The target is a lipocalin-like domain-containing protein from Actinomycetes.

Target sequence: MRTADTAPHVRTAAGTLALAAALVLAGCSTPPPAPGTAPSAEATPSGSASATGTAPLSALTGAWEMTRLEVGTAGALASVPYSGQVVFTDAGTMSVQARNPDAAAPDGPYTVGGYEAFHGTVAPVDDDSLAVEVDSALAPALVGRTLARDFAVTGDTLVLTPTDPSEGFRATYQRQG

Starting minibinder sequence: NSSSSSGSSGEREERKESAKIFEKSLAIMEEELKKIKDPEELEAMQGYYDYIFKWYEYLLANL

In silico complex, binder last:
Amino acid sequence: MRTADTAPHVRTAAGTLALAAALVLAGCSTPPPAPGTAPSAEATPSGSASATGTAPLSALTGAWEMTRLEVGTAGALASVPYSGQVVFTDAGTMSVQARNPDAAAPDGPYTVGGYEAFHGTVAPVDDDSLAVEVDSALAPALVGRTLARDFAVTGDTLVLTPTDPSEGFRATYQRQG
Amino acid sequence: NSSSSSGSSGEREERKESAKIFEKSLAIMEEELKKIKDPEELEAMQGYYDYIFKWYEYLLANL
């Protein structure tokens, strides 16, 4: 009885989602990072004083080509065929673009029609983490959001991961010459 | 049918592996969804779950 065809088809989120009263986000799918950090907003100094040269972020300065994007959740990430670029500047800004060439693939939290494009202001958080306040984005719901990231630079390789577990990705980049 | 990637057996194997990984991701998130009380956190995780579920369905439809 449950031997054939009882696989994932049975477990659609439908059973749980009848509570449409929850949100309008069902249409757009991915909310921004970690609403759970809402309380920490007061712990974070009032944002955007980041133009002051932050030595920890200087290793990020430059242009980086995406070589790999993985999505899922911690402990279970799989590659998806995106390509793109992220640029960090000495002025404490960043911009990113990424595209999935498969037009039939689903959009994620940052994409419209398979394309991600946004820029914002970058501030250090810890020695190996940063926050981006999004100034402008292709996906309008991102504008004004704060996206928190851990970063690791090893030679010419940059890895970005979200600090919020409800975002599940790992983006790997190679420095461009 | 096959986009730009060649090597049909390697690509099919990778899609099967990715589908198993996404199945695991979905199972993990289903357990987390049961524990979340805050409506905003629930909505965020639900939205992300739906995104990964669409990837899972997409891969299964293209095996």
């Amino acid at each position: 009885m449950r031997t054939a065809d009882t696989a994932p088809h049975v477990r659609t989120a439908a059973g749980t989602l009848a509570l449409a009263a929850a949100l309008v986000l069902a249409g757009c799918s991915t909310p921004p990072p970690a609403p759970g950090t809402a309380p920490s907003a007061e712990a974070t100094p009032s944002g955007s004083a980041s133009a002051t040269g932050t030595a920890p972020l200087s290793a990020l300065t430059g242009a980086w080509e995406m070589t790999r994007l993985e999505v899922g959740t911690a402990g279970a990430l799989a590659s998806v065929p995106y390509s793109g670029q992220v640029v960090f500047t000495d002025a404490g800004t960043m911009s990113v673009q990424a595209r999935n060439p498969d037009a039939a693939a689903p959009d994620g939290p940052y994409t419209v029609g398979g394309y991600e494009a946004f820029h914002g202001t970058v501030a250090p958080v810890d020695d190996d983490s940063l926050a981006v306040e999004v100034d402008s984005a292709l996906a309008p719901a991102l504008v004004g959001r704060t996206l928190a990231r851990d970063f690791a630079v090893t030679g010419d390789t940059l890895v970005l991961t979200p600090t919020d577990p409800s975002e599940g990705f790992r983006a790997t980049y190679q420095r461009q010459g | 049918n096959s986009s730009s990637s060649s090597g049909s057996s390697g690509e099919r194997e990778e899609r099967k592996e990715s589908a198993k990984i996404f199945e695991k991701s979905l199972a993990i998130m289903e357990e987390e969804l049961k524990k979340i009380k805050d409506p905003e956190e629930l909505e965020a995780m639900q939205g992300y779950y739906d995104y990964i579920f669409k990837w899972y369905e997409y891969l299964l439809a293209n095996l």

Every structure and outcome described here comes from computational prediction, and none has been measured.

## Round 1

The binder receives I21->Y and G47->A, and ranks worse than the starting design. I21, on the first helix, lies against target A76, L77 and A78, whereas tyrosine loses L77. On the second helix, A47 picks up target L19, and the binder shifts. A branched aliphatic side chain may fit position 21 better, but either substitution could be responsible.

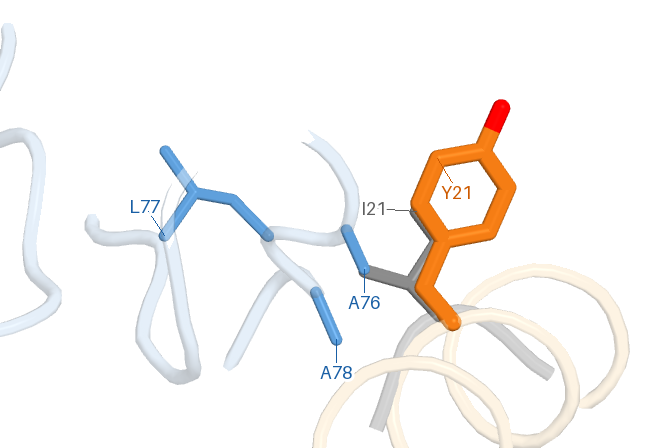
I21->Y beside target A76, L77 and A78, with the old side chain gray, the new one orange and target residues blue. Throughout, dashed lines are the polar contacts of just the one model drawn; a bond that most other predictions lack is treated as absent in the text.

## Round 2

With E14->R, predicted affinity is essentially unchanged. Neither glutamate nor arginine makes a lasting target contact from this first-helix position, which probably explains why reversing the charge matters so little, despite a shift in pose. The starting design remains the current lead.

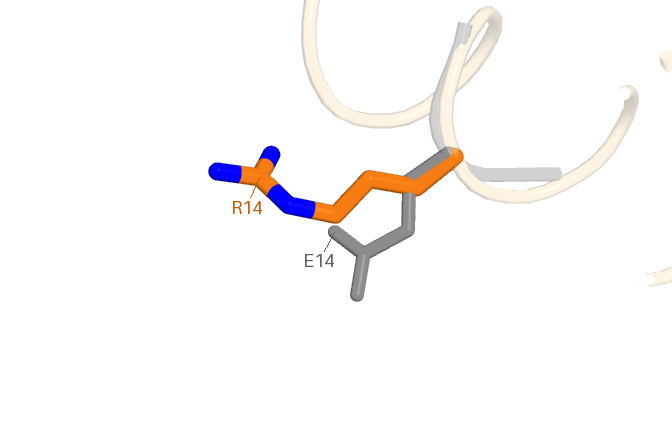
E14->R, with no target residue close enough to be drawn.

## Round 3

After F22->L, the modelled interface deteriorates. Leucine touches the same target strand residues as phenylalanine, V71 and A78, but the binder moves and its Y48 loses both packing and a backbone hydrogen bond at target G72. The larger ring may be needed to hold the helices in position.

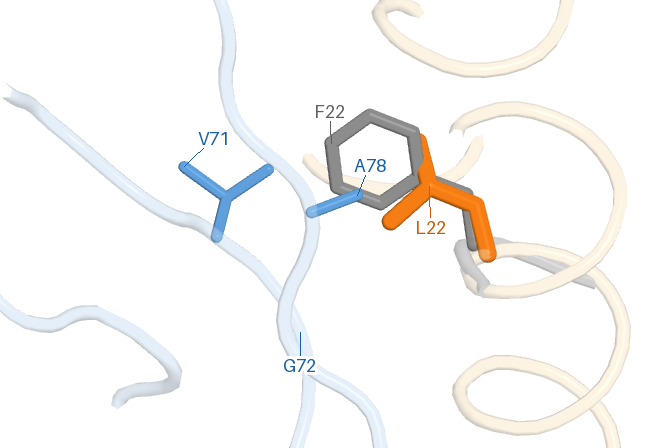
F22->L with target V71, G72 and A78.

## Round 4

Combining W55->Y and Y58->R on the second helix gives much lower predicted affinity. Y55 keeps target V80 and gains a hydrogen bond to N100, but leaves A105 and P106. R58 forms a salt bridge with target D102, giving up the tyrosine's packing along A104, A105 and P106. Both positions thus release the same loop, a loss the new polar contacts apparently cannot offset.

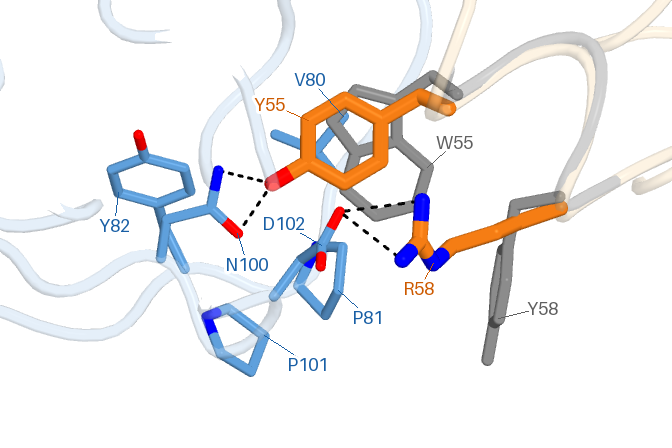
W55->Y and Y58->R near target V80, N100 and D102.

## Round 5

The design carrying K24->G and M29->G ranks far worse. No reliable pose emerges. In the current lead, K24 rests on target A76 and M29 grazes target T73. Glycine removes both side chains and tends to destabilize helices, so the first helix may be weakened.

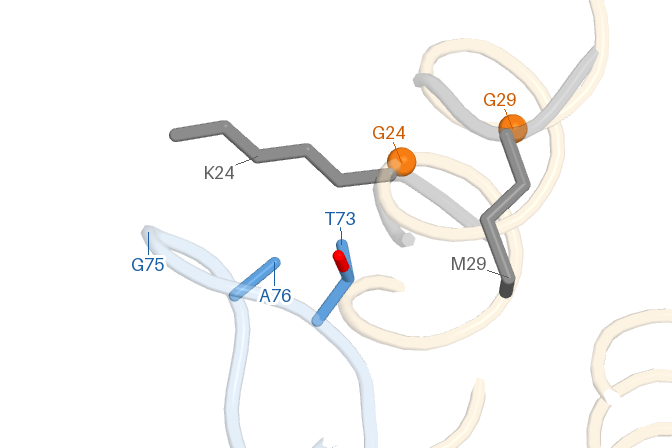
K24->G and M29->G near target T73, G75 and A76.

## Round 6

Y49->P makes the modelled interface deteriorate sharply. Neither residue has a steady target contact, but proline lacks the amide hydrogen needed within a helix. It probably distorts the second helix: the pose shifts, and neighboring Y48 stops packing against target G72 and G168.

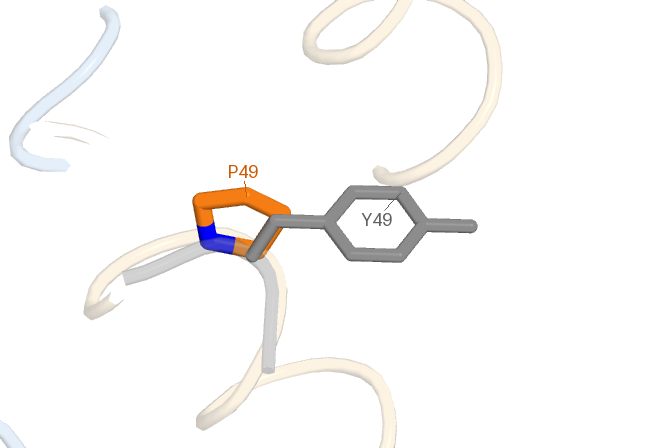
Y49->P, with no target residue near enough to show.

## Round 7

Predicted affinity is higher with E32->R. The glutamate has no stable target contact, and arginine only brushes target P165. Elsewhere, binder M29 settles against target T73 and binder M45 reaches P165. The benefit may be indirect, since the arginine's own contact explains little. This design becomes the current lead.

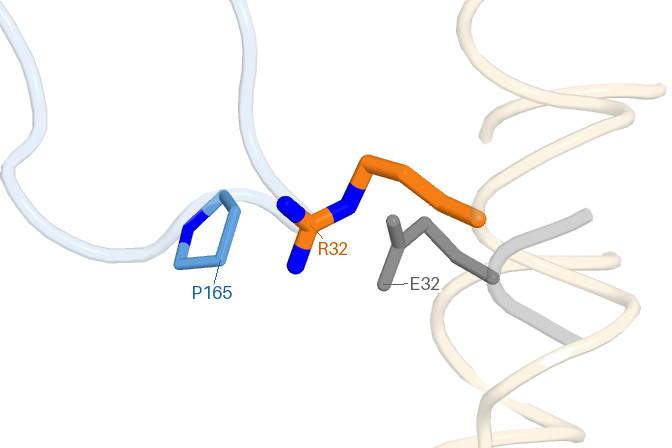
E32->R beside target P165.

## Round 8

S25->Q ranks far worse than the current lead. Serine sits against target G72 and hydrogen-bonds to the backbone of T73; with glutamine, the binder cannot be placed confidently. The first helix approaches the target backbone closely here, probably leaving no room for a long side chain.

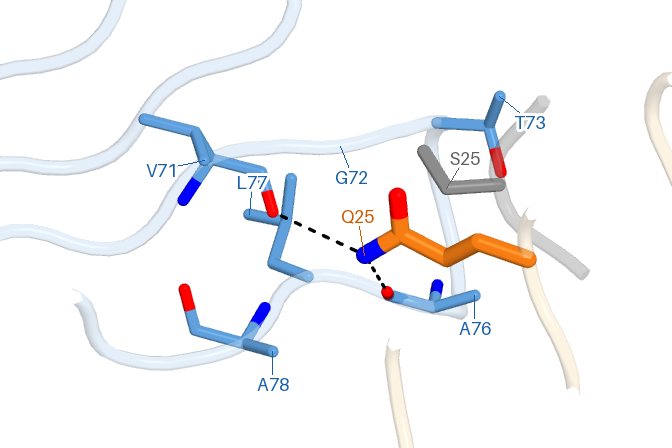
S25->Q with target G72, T73, A76 and L77.

## Round 9

Together, I21->H and K24->F lower predicted affinity greatly. Histidine retains the contacts with target A76, L77 and A78 and adds a hydrogen bond to the L77 backbone. Phenylalanine, however, only skims target A76, where lysine packed, and the pose moves. An extra hydrogen bond does not guarantee a better model, although the loss cannot be assigned to either substitution alone.

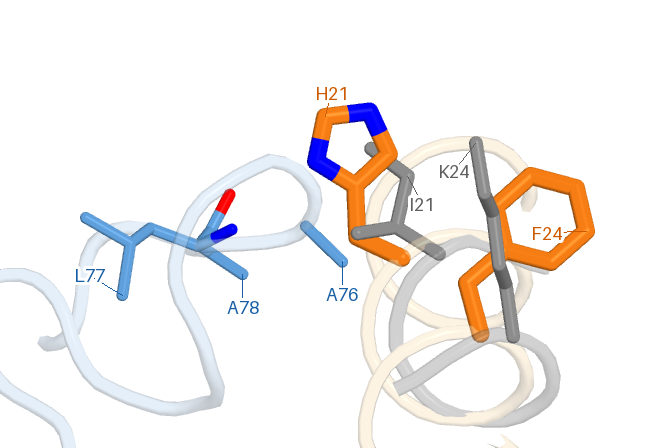
I21->H and K24->F beside target A76, L77 and A78.

## Round 10

The modelled interface deteriorates with M29->H and Y48->N. Histidine preserves the contact with target T73. Y48 bridges two target loops through hydrogen bonds to the backbones of G72 and G168, while asparagine bonds only to the S166 backbone. Asparagine may be too short to span the gap, though H29 could also contribute.

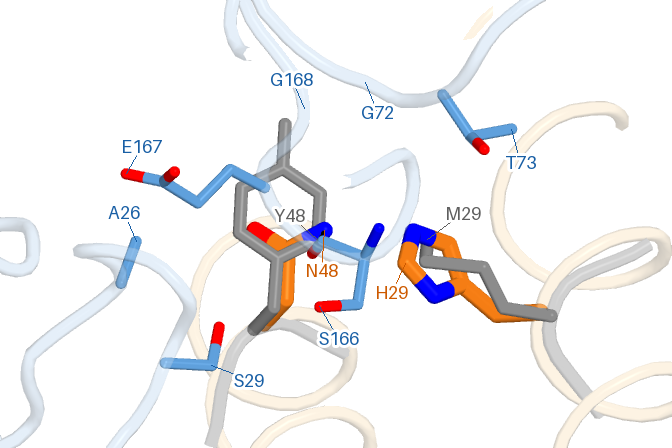
Y48->N and M29->H with target G72, T73, S166 and G168.

## Round 11

F22->T yields a far worse ranking. Threonine loses the packing on target V71 and A78, and the binder adopts a different pose. As in round 3, this suggests that a large hydrophobic side chain at position 22 anchors the first helix.

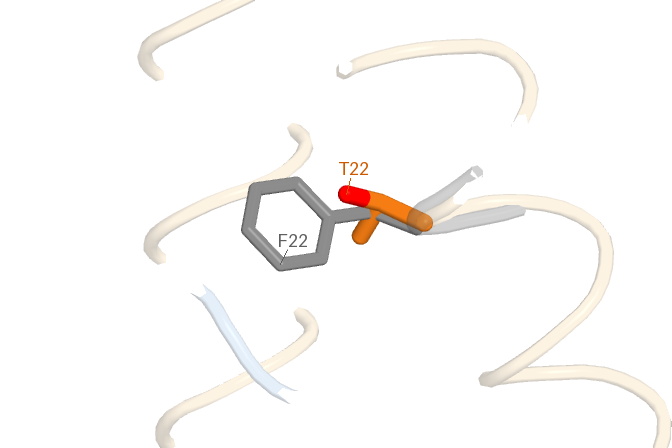
F22->T, with no target residue within drawing range.

## Round 12

With S25->A and W55->Y, the modelled interface improves. Alanine stays against target G72 without serine's hydrogen bond, and it is both small and favorable in helices. Y55 keeps the tryptophan's packing on target V80, A105 and P106 and adds a hydrogen bond to N100, although binder I52 loses target V71 and G72.

W55->Y also appears in round 4, so the loss there may stem from Y58->R or from that pairing. Neither of the present substitutions is tested alone, and both pass into the current lead.

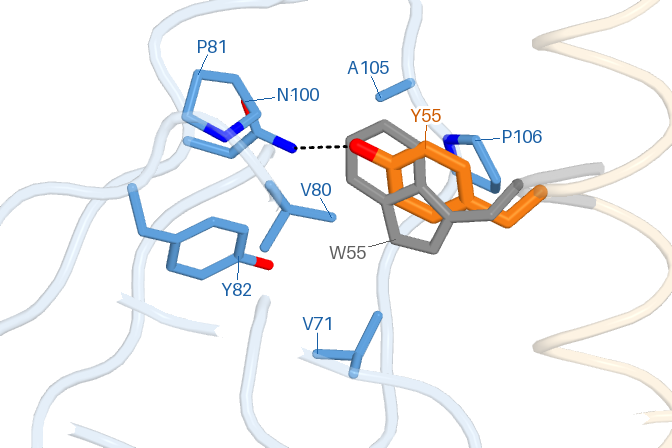
W55->Y among target V80, N100, A105 and P106.

## Round 13

Predicted affinity is much lower for A25->Y with M29->H. The model finds no dependable pose to replace the one in which these positions touch target G72 and T73. Since H29 is compatible with a defined pose in round 10, crowding by tyrosine at position 25 is the likelier cause.

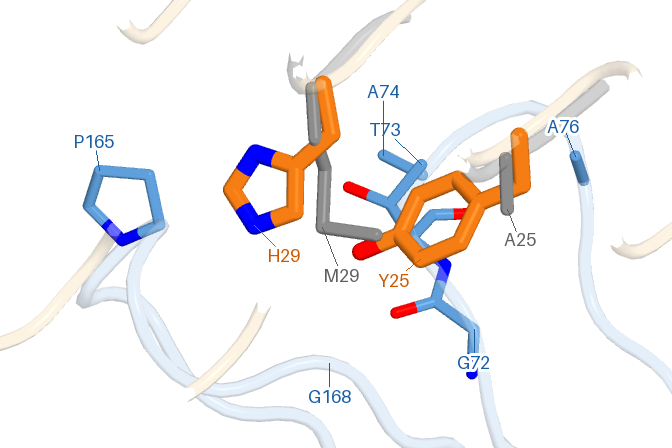
A25->Y and M29->H near target G72, T73 and A76.

## Round 14

The pair I21->F and A25->V ranks far worse. Phenylalanine leaves target A76 and L77 and scarcely reaches A78. Valine adds those two vacated residues to its contact with target G72, while binder K24 and I28 lose target A76 and T73. Extra bulk at one or both positions seems to disturb how the first helix lies along this loop.

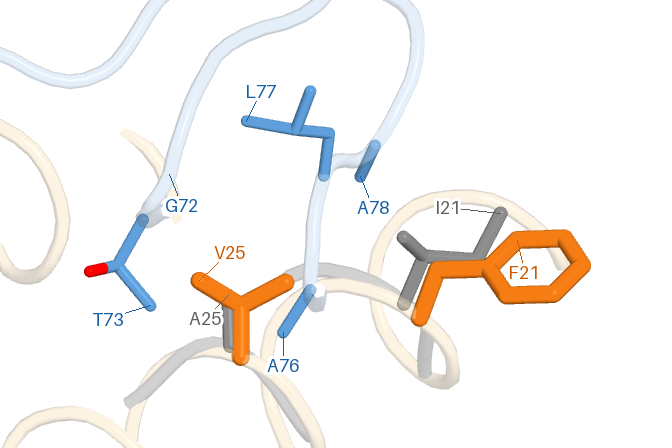
A25->V and I21->F with target G72, A76, L77 and A78.

## Round 15

Y48->Q raises predicted affinity. Glutamine preserves both hydrogen bonds to the backbones of target G72 and G168 while shedding the ring's packing, including that on P109, S166 and E167. Binder Y51 and I52 now reach target V71, and I52 regains G72.

One methylene longer than the asparagine of round 10, glutamine appears to bridge the loops while letting the second helix settle against the target. It is carried into the current lead.

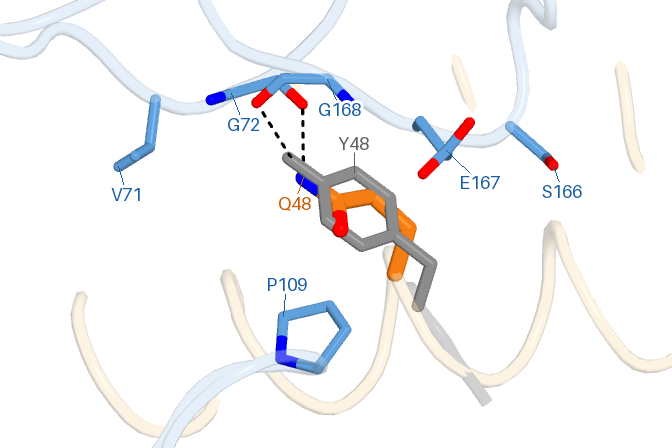
Y48->Q with target G72, S166 and G168.

## Round 16

After F22->S, the modelled interface deteriorates severely. Serine loses target V71 and makes only glancing contact with A78. The binder shifts, and its Y55 leaves target A105. A small polar group evidently cannot fill the hydrophobic space that phenylalanine occupies.

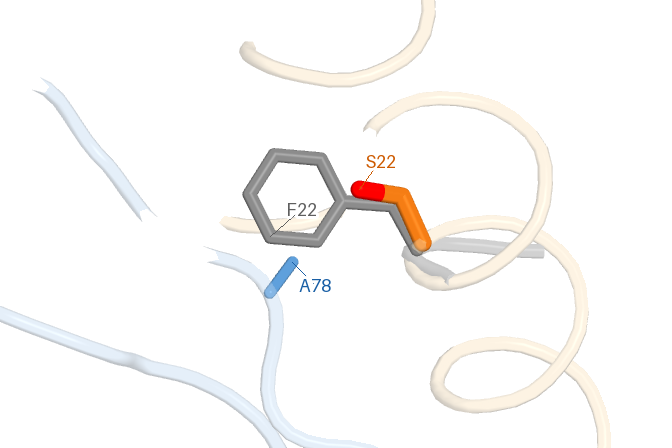
F22->S beside target A78.

## Round 17

F22->N together with I52->A ranks far worse. No trustworthy pose remains. In the current lead, F22 and I52 meet target V71 from opposite helices, so the substitutions probably strip much of its hydrophobic cover. Earlier rounds implicate position 22, while the cost of I52->A alone is unknown.

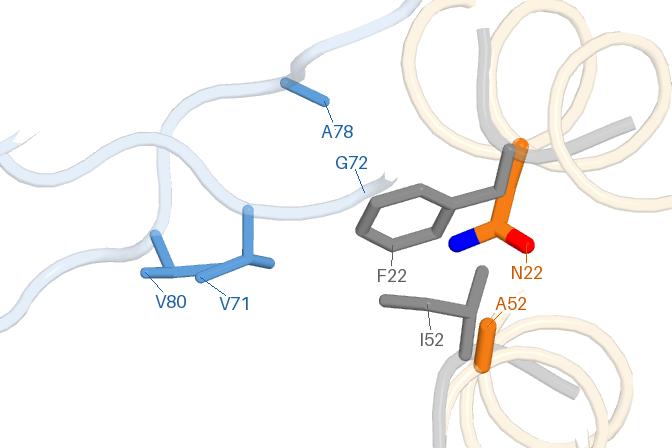
F22->N and I52->A near target V71, G72 and A78.

## Round 18

With M45->F and Y58->V, predicted affinity is far lower. F45 adds target P165 to the existing S166 contact. Valine loses the hydrogen bond to target D102 and only grazes A104 and P106; the pose shifts, and binder Y55 loses target A105. As in round 4, replacing Y58 accompanies a looser hold on this loop, though F45 may share responsibility.

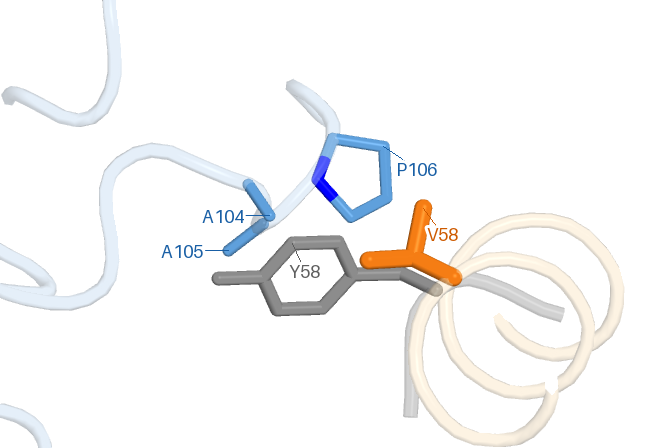
Y58->V beside target A104, A105 and P106.

## What the predictions favor

The best design comes from round 15 and carries S25->A, E32->R, Y48->Q and W55->Y. It ranks far better than the start and has a confidently predicted interface.

Final sequence: NSSSSSGSSGEREERKESAKIFEKALAIMEERLKKIKDPEELEAMQGQYDYIFKYYEYLLANL

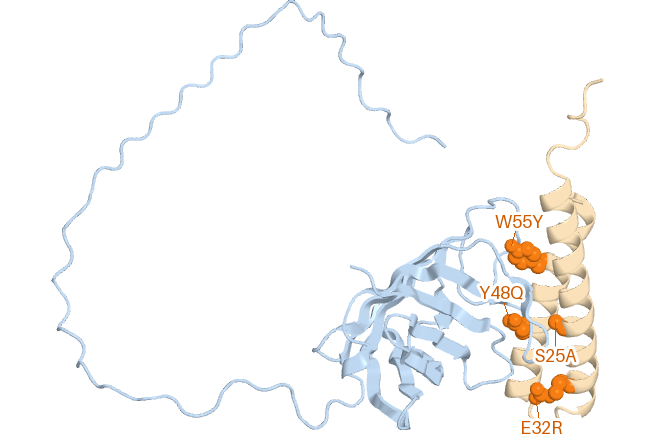
The final complex, with the target pale blue, the binder pale orange and side chains that differ from the start shown as orange spheres.

On the first helix, the predictions favor a large hydrophobic ring at binder position 22, covering target V71 and A78, and a small residue, alanine or serine, at 25 against target G72. Isoleucine at 21 appears to suit target A76 to A78, although its alternatives are tried only in pairs. Arginine is preferred to glutamate at 32, for reasons the contacts leave unclear.

On the second helix, they favor a side chain at 48 that can hydrogen-bond to the backbones of both target G72 and G168, with glutamine ranking best. Binder Y51 and I52 pack around target V71. Tyrosines at 55 and 58 combine ring packing on the target loop around P106 with hydrogen bonds to N100 and D102.

The models argue against smaller or polar residues at 22, bulk at 25, and proline or paired glycines within the helices. They also discourage trading aromatic packing at 58 for a salt bridge or a short side chain.